# Interface substitutions in a minibinder against an RsbRD N-terminal domain-containing protein

The target was a bacterial RsbT co-antagonist protein RsbRD N-terminal domain-containing protein.

Target sequence: MELAELLHESSSQILEGAVEAMERSHLSNYELAGREQVHQRLKALLVLTTRAVKERNLGPMIAYADSIARERYAAGFDLSEVQTAFNVLEEAIWTRIVHTLPPADFGEALGLVSTVLGAGKDALARTYVTLASKARTGSLNLQSLFSGTESGL

Starting binder sequence: MPPKITREELKMLASVIYSLLKFSGDEERAFRRFFSFLRFYFRNFSDDDYEFTEEEARELFNRLLALIS

The two are predicted to dock like this:
């Protein structure tokens, strides 16, 4: 069975497992969003993961992760809270891989899934660092001012 | 005490390391993904419910990497 077919055929099982794992994580901002919104976001991630695996193209996942990162940063979410959705989805997919595929096929399947969701998590982190750096850069001009003051001491 | 890893599990883990290196292009990234999967697998699909330390995972990663190089 091809990985893209596994993801498509097991999508309900994967989503149910990932939603349950999100609920067990007790993330306050995700609990306020509600189960339905959590389900829709995990479904969007699964659709993008399935597309990336089928097309061998990381672009849509990276773009989505950048967009979500900007929205969540503005809303005050911690980076780890945003990454939790990616992690619980990945483990739900790992569960289906281990239950469904022969062990000889685990390497290729895990490599593809980890690459796609890893690229998404990397894009989240880069955008968070970029946004935090912009706030910090605005306050760093004081260092150049003070450098000239301390050279005579 | 680390669990006894079966011969079939070692073959599977070596295959996982090979694929993660191929897809990651960076050994440290491949190790981080391997470590996450190793802990997941032995928590959920091993009789021992063993939690690998990072040092144990690196030793296993390096040993299996040498075998597939």
């Amino acid at each position: 069975m091809e990985l893209a077919e596994l993801l498509h055929e097991s999508s309900s099982q994967i989503l149910e497992g990932a939603v349950e794992a999100m609920e067990r994580s007790h993330l306050s901002n995700y609990e306020l969003a509600g189960r339905e919104q959590v389900h829709q976001r995990l479904k969007a991630l699964l659709v993008l993961t399935t597309r990336a695996v089928k097309e061998r193209n990381l672009g849509p996942m990276i773009a989505y992760a950048d967009s979500i990162a900007r929205e969540r940063y503005a809303a005050g979410f911690d980076l780890s809270e945003v990454q939790t959705a990616f992690n619980v989805l990945e483990e739900a997919i790992w569960t289906r891989i281990v239950h469904t595929l022969p062990p000889a096929d685990f390497g290729e399947a895990l490599g593809l899934v980890s690459t796609v969701l890893g690229a998404g998590k990397d894009a989240l982190a880069r955008t968070y660092v970029t946004l935090a750096s912009k706030a910090r850069t605005g306050s760093l001009n004081l260092q150049s001012l003070f450098s000239g003051t301390e050279s005579g001491l | 005490m680390p669990p006894k890893i079966t011969r079939e599990e070692l073959k599977m883990l070596a295959s996982v390391i090979y694929s993660l290196l191929k897809f990651s292009g960076d050994e440290e990234r491949a190790f981080r993904r391997f470590f996450s999967f190793l802990r997941f697998y032995f928590r959920n699909f091993s009789d021992d419910d063993y939690e690998f330390t990072e040092e144990e995972a690196r030793e296993l990663f390096n040993r299996l990497l040498a075998l597939i190089s």

All structures and binding effects described here were computed rather than measured.

## The hydrophobic patch around target Trp94 and Leu110

Trial 1 gave the binder proline in place of Val16 and lysine in place of Arg33, which had touched target Leu110 and Ser114, respectively. The variant was predicted to be far less able to bind than the starting design, and no reliable bound arrangement emerged. Proline may have disrupted the binder's first helix, although its effect was not separated from the lysine's.

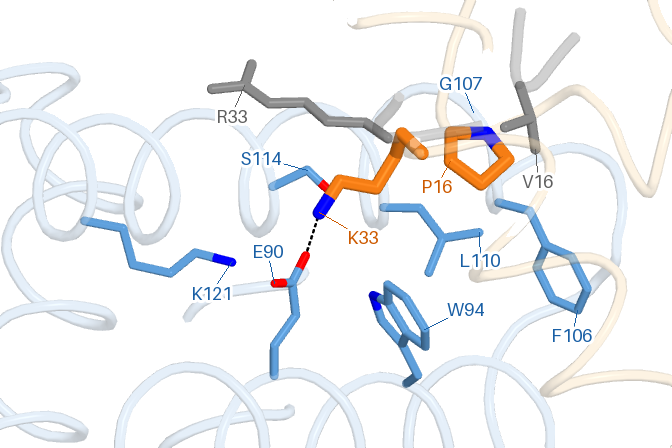
Proline in place of Val16 and lysine in place of Arg33 (old side chains gray, new orange), with target Leu110 and Ser114 in blue. Only one of the repeated predictions is pictured each time, with dashes for its possible hydrogen bonds; some don't hold up in repeat predictions, and the text doesn't count them.

Trial 2 put methionine in place of Phe37 and isoleucine in place of Phe40. Both rings had met target Trp94, with Phe37 also reaching Val98 and Leu110, and Phe40 reaching Glu91. This form was modelled to perform far worse than the current lead and could not be placed with confidence. Losing both rings probably removed too much packing surface.

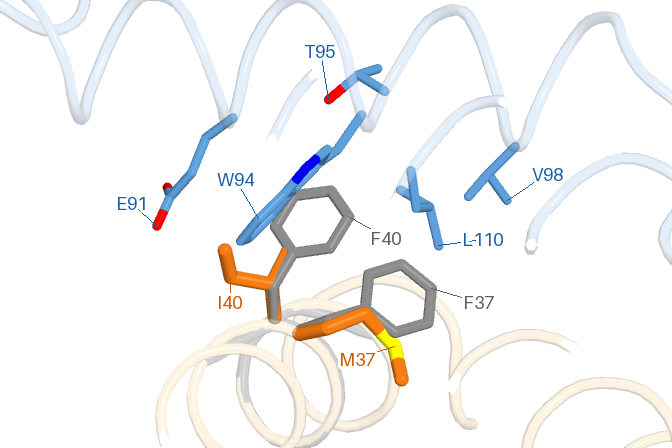
Methionine in place of Phe37 and isoleucine in place of Phe40, superimposed on the earlier complex beside target Trp94 and Val98.

Trial 3 introduced histidine in place of Arg33, next to target Ser114, and leucine in place of Phe37, on the Trp94 patch. Predicted association deteriorated sharply, leaving no well-defined complex. Either shorter side chain may have fitted its site poorly.

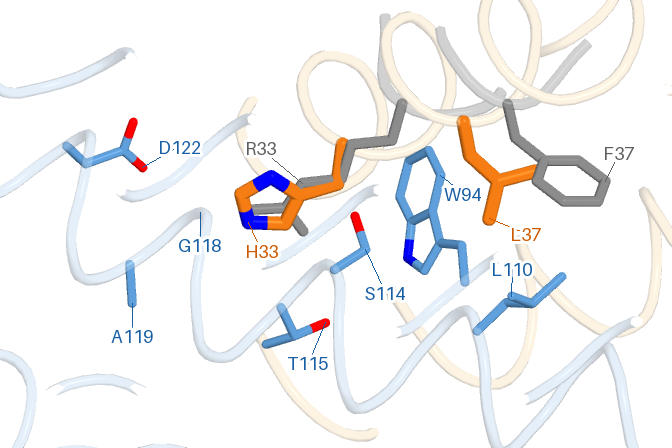
Histidine in place of Arg33 and leucine in place of Phe37, with target Trp94, Leu110 and Ser114.

Trial 4 altered both rings contacting target Trp94, with tyrosine in place of Phe37 and leucine in place of Phe40. The expected effect was much weaker binding, and the binder's position became uncertain. Burying a hydroxyl at position 37, losing the ring at 40, or both could have been responsible.

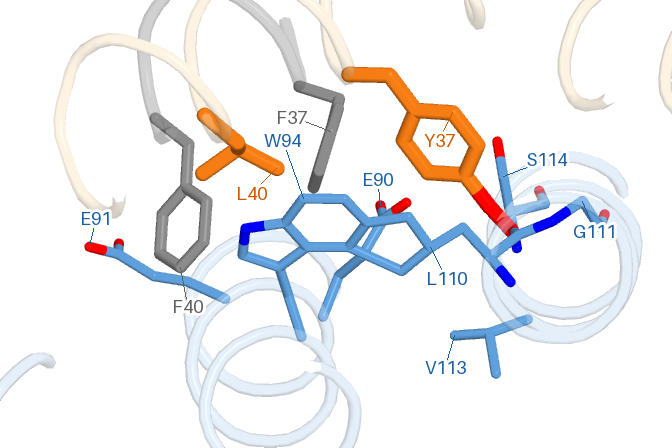
Tyrosine in place of Phe37 and leucine in place of Phe40, with target Glu91, Trp94 and Leu110.

## Target Phe106 through Asp122 and the flanking contacts

Trial 5 put phenylalanine in place of Met12, which had touched target Pro103 and Phe106, and alanine in place of Ser19, which had hydrogen-bonded to the target backbone at Gly107 and Glu108. The variant was predicted to leave the binder far less able to bind. Phe12 retained only Phe106, and Ala19 merely grazed the surface. The lost hydrogen bonds may have mattered in this setting, but neither substitution was tested alone.

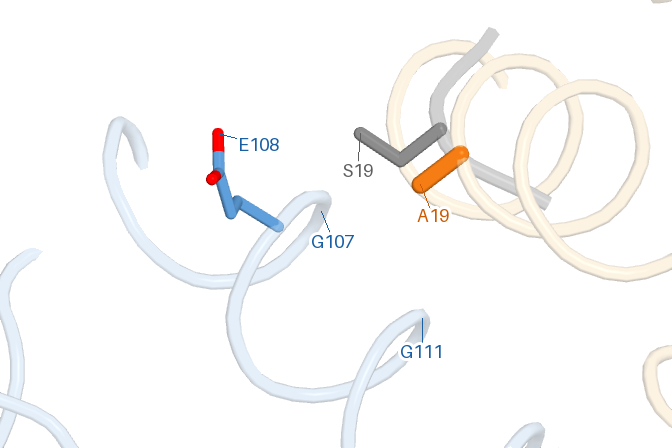
Alanine in place of Ser19, with target Gly107, Glu108 and Gly111.

Trial 6 paired phenylalanine in place of Met12, beside target Pro103 and Phe106, with isoleucine in place of Phe37, beside Trp94, Val98 and Leu110. This form was computed to perform better and replaced the starting design as the current lead. Phe12 contacted target Phe106 and Leu110, while Ile37 contacted Trp94, Leu110 and Ser114. Together they may have enclosed Leu110 more snugly.

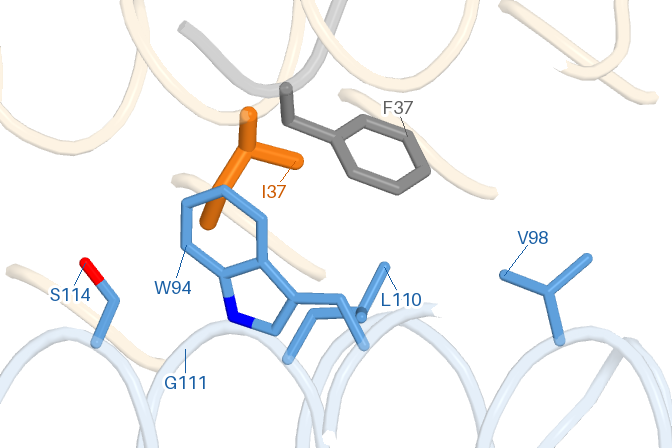
Isoleucine in place of Phe37, with target Trp94, Leu110 and Ser114.

Trial 7 introduced glutamine in place of Phe23, which had rested against target Arg56, Leu112 and Thr115, and lysine in place of Arg43, which had formed a salt bridge with target Glu91. Modelled association deteriorated greatly, with no dependable binding geometry. A flexible, polar amide plausibly covered Leu112 less well than a ring, though the lysine may also have contributed.

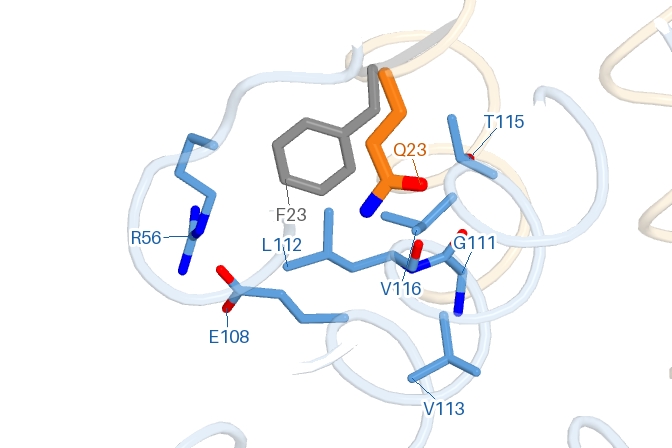
Glutamine in place of Phe23, superimposed on the earlier complex beside target Arg56, Leu112 and Thr115.

Trial 8 put leucine in place of Ser19 and glutamine in place of Arg29. The serine had hydrogen-bonded to the backbone of target Glu108, and the arginine had paired with target Asp122. The predicted effect was far weaker binding. Leu19 lay against Glu108, Gly111 and Leu112, while Gln29 held Asp122 through a hydrogen bond. Crowding near the target backbone or loss of the salt bridge could explain the decline.

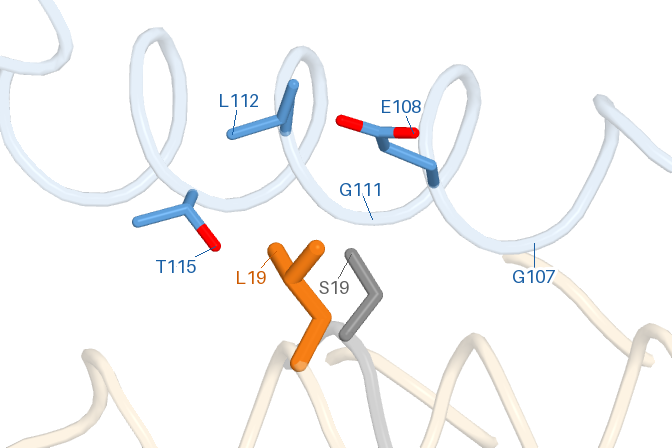
Leucine in place of Ser19, with target Glu108, Gly111 and Leu112.

Trial 9 tested isoleucine in place of Phe45, which had touched target Thr95, Val98 and His99, and histidine in place of Tyr50, a loop residue without a lasting target contact. The variant was predicted to be better able to bind, and both substitutions joined the current lead. Ile45 touched only Val98, His50 remained unengaged, and binder Phe12 gained target Gly107. These contacts did not readily explain the improvement.

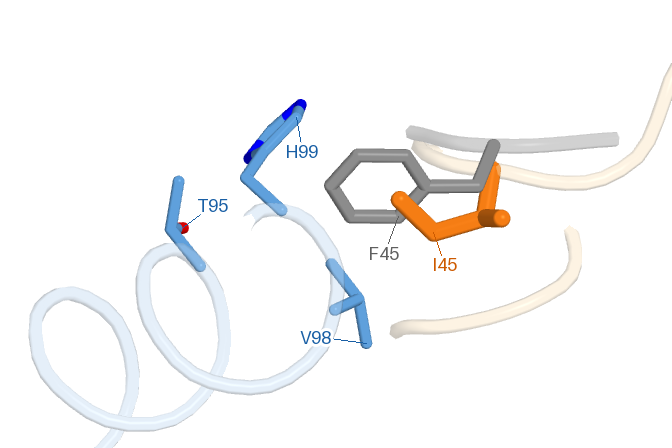
Isoleucine in place of Phe45, with target Thr95, Val98 and His99.

## The surface around target Leu112 and Ser114

Trial 10 put tyrosine in place of Phe23, beside target Arg56, Leu112 and Thr115, and phenylalanine in place of Ile37, beside Trp94, Leu110 and Ser114. This form was modelled to perform worse than the current lead. Tyr23 hydrogen-bonded to target Arg56 and Glu108, but the binder shifted, Phe37 missed Ser114, and Phe12 lost Gly107 and Leu110. Disturbed packing may have outweighed the new polar contacts.

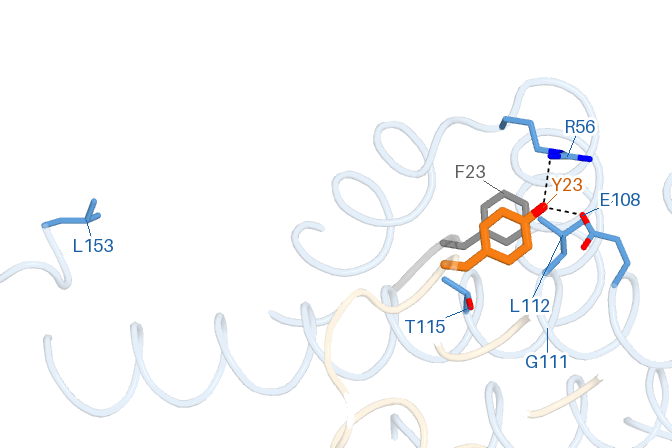
Tyrosine in place of Phe23, with target Arg56, Glu108 and Leu112.

Trial 11 combined isoleucine in place of Phe23, the ring on target Leu112, with glutamate in place of Arg33, which had run along target Ser114, Thr115 and Gly118 to a salt bridge with Asp122. Computed association deteriorated severely, and no convincing complex formed. Glutamate probably repelled Asp122, and losing the ring may have added to the cost.

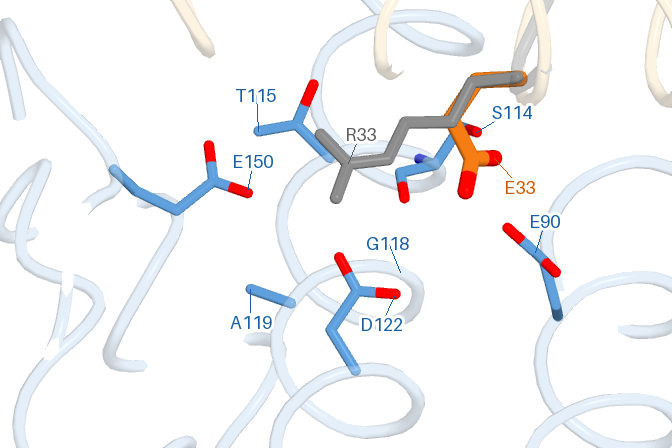
Glutamate in place of Arg33, superimposed on the earlier complex beside target Ser114, Gly118 and Asp122.

Trial 12 put serine in place of both Arg33, the partner of target Asp122, and Ile37, which had touched Trp94, Leu110 and Ser114. Binding was expected to become much weaker, and the bound arrangement was unresolved. Serine was presumably too short to reach Asp122 and too small and polar for the hydrophobic patch.

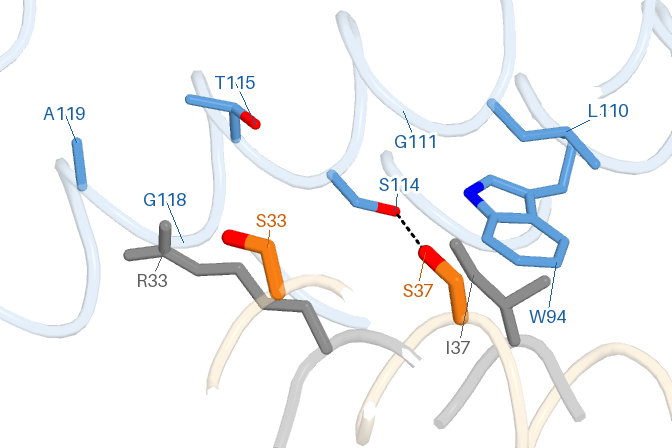
Serine in place of both Arg33 and Ile37, with target Trp94, Leu110, Ser114 and Gly118.

## Target Trp94, Phe106 and Glu108

Trial 13 introduced asparagine in place of Ser24, which had no persistent target contact, and valine in place of Phe40, which had lain against target Trp94 and Val98. The variant was predicted to be far less able to bind and had no reliable placement. Valine probably could not span the surface that the ring had covered.

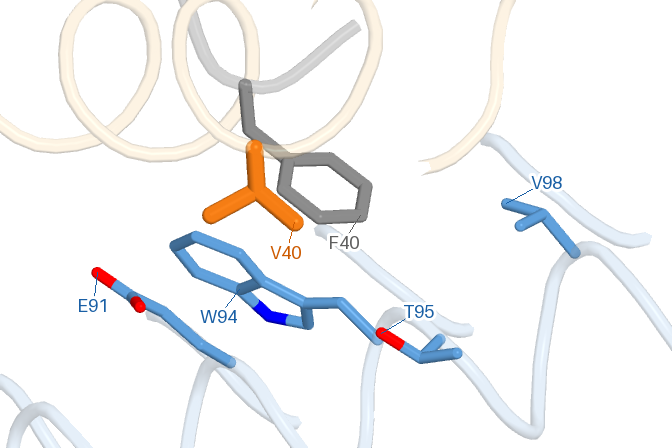
Valine in place of Phe40, with target Trp94 and Val98.

Trial 14 put leucine in place of both Phe12, beside target Phe106, Gly107 and Leu110, and Phe40, beside Trp94 and Val98. This form was computed to perform far worse than the current lead, without a well-defined complex. Hydrophobicity alone appeared insufficient at one or both positions.

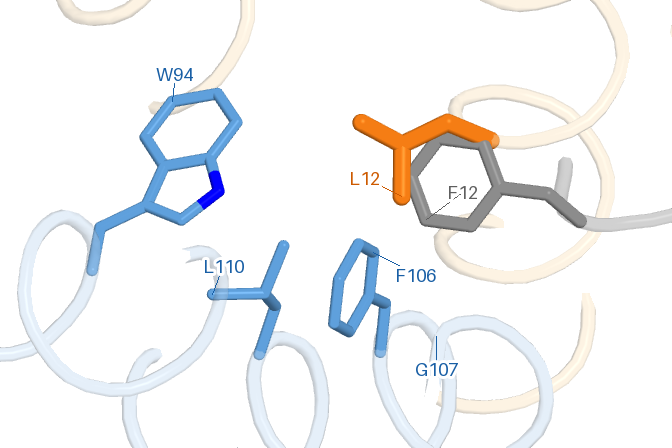
Leucine in place of Phe12, with target Phe106, Gly107 and Leu110.

Trial 15 tested aspartate in place of the unengaged Ser24 and glutamate in place of Ile37, which had met target Trp94, Leu110 and Ser114. Predicted association deteriorated steeply, and the binder could not be confidently positioned. Burying a charge in the hydrophobic patch was a likely cause.

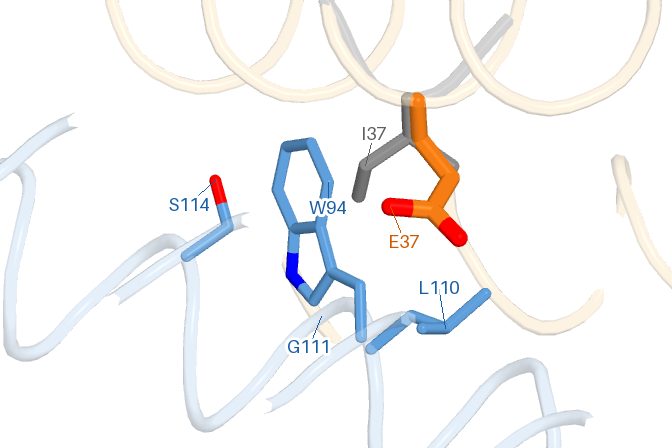
Glutamate in place of Ile37, superimposed on the earlier complex beside target Trp94 and Leu110.

Trial 16 put valine in place of Phe12, which had touched target Phe106, Gly107 and Leu110, and methionine in place of Ser36, which had only brushed Trp94. Expected binding was about the same, and the current lead was retained. Val12 kept only Phe106, Met36 skimmed target Asn87, Glu90, Trp94 and Lys121, and binder Arg43 gained a salt bridge with Glu91. These additions may have offset the reduced packing at position 12.

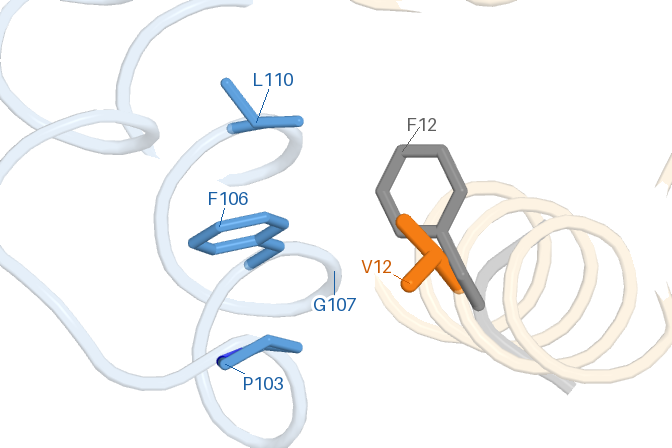
Valine in place of Phe12, with target Phe106 and Leu110.

Trial 17 introduced histidine in place of Phe23, beside target Arg56, Leu112 and Thr115, and tryptophan in place of Phe40, beside Trp94 and Val98. The variant was predicted to be better able to bind and became the current lead. Trp40 kept the earlier contacts and added target Glu91 and Thr95. His23 still covered Leu112 and Thr115 while hydrogen-bonding to target Glu108, which also gained a hydrogen bond from binder Ser19 and a salt bridge from binder Lys22. The broader ring, this polar network, or both may have helped.

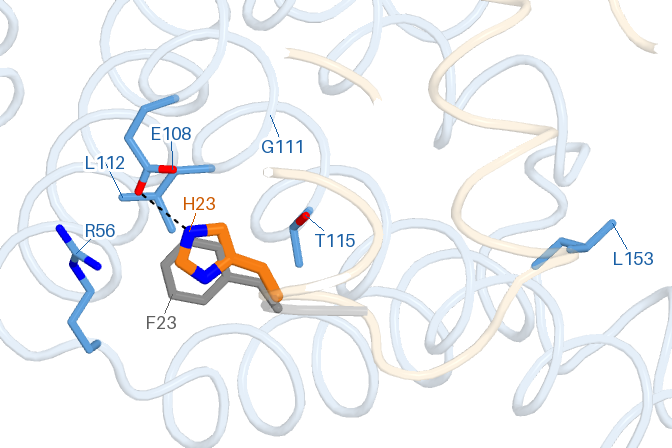
Histidine in place of Phe23, with target Glu108, Leu112 and Thr115.

Trial 18 put isoleucine in place of Val16, which had touched target Gly107 and Leu110, and valine in place of Trp40, which had covered Glu91, Trp94, Thr95 and Val98. This form was modelled to perform far worse than the current lead, with no trustworthy bound geometry. Loss of the ring was a plausible cause, as in trial 13, although crowding at position 16 remained possible.

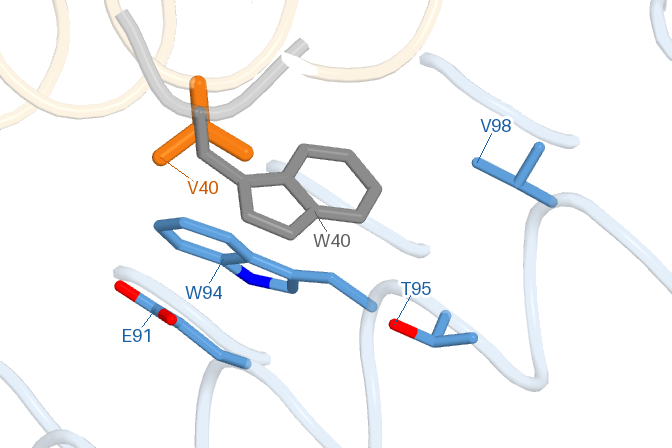
Valine in place of Trp40, with target Glu91, Trp94, Thr95 and Val98.

Trial 19 combined alanine in place of Ser19, which had hydrogen-bonded to target Glu108, with proline in place of Glu27, which had no stable target contact. Predicted association seemed to hold, and neither substitution was adopted. Ala19 made only glancing contact, while binder Arg33 gained a hydrogen bond to the backbone of target Gly118. The serine's hydrogen bonds thus appeared dispensable in this setting.

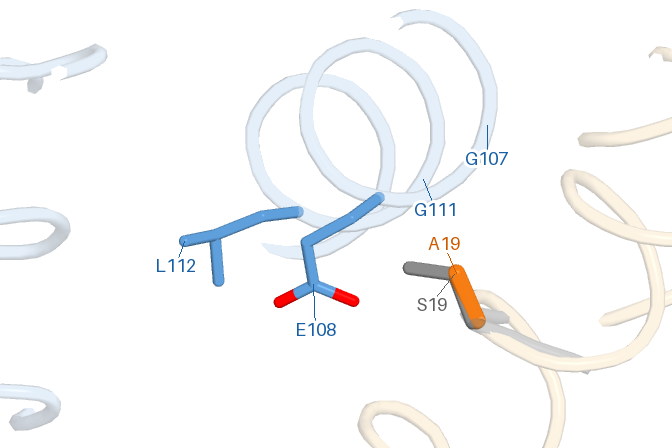
Alanine in place of Ser19, with target Gly107, Glu108 and Gly111.

## The complete interface

The best design came from trial 17 and was predicted to bind far better than the starting design. It carried Phe12, His23, Ile37, Trp40, Ile45 and His50.

Final binder sequence: MPPKITREELKFLASVIYSLLKHSGDEERAFRRFFSILRWYFRNISDDDHEFTEEEARELFNRLLALIS

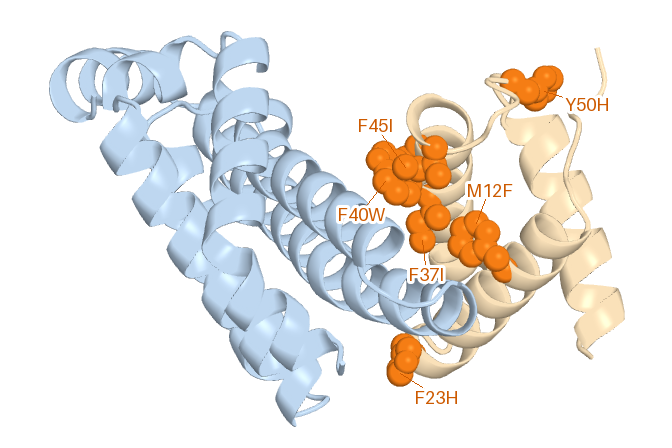
The final complex, with the target pale blue, the binder pale orange and the substituted side chains as orange spheres.

The predictions favored hydrophobic coverage of target Trp94, Val98, Phe106 and Leu110, supplied by a large aromatic at binder position 40, isoleucine at 37 and 45, valine at 16, and phenylalanine at 12, where valine was also tolerated once. They favored arginines at binder positions 29 and 33 facing target Asp122, and a compact, hydrogen-bonding ring at 23 near target Glu108 and Leu112, supported by binder Lys22 and a small residue at 19.

They disfavored variants with an aliphatic residue at 40, a polar or charged one at 37, no ring at 23, proline or isoleucine at 16, leucine at 19, or a replacement for either arginine. Because every trial changed two residues, each preference remained an inference from paired substitutions.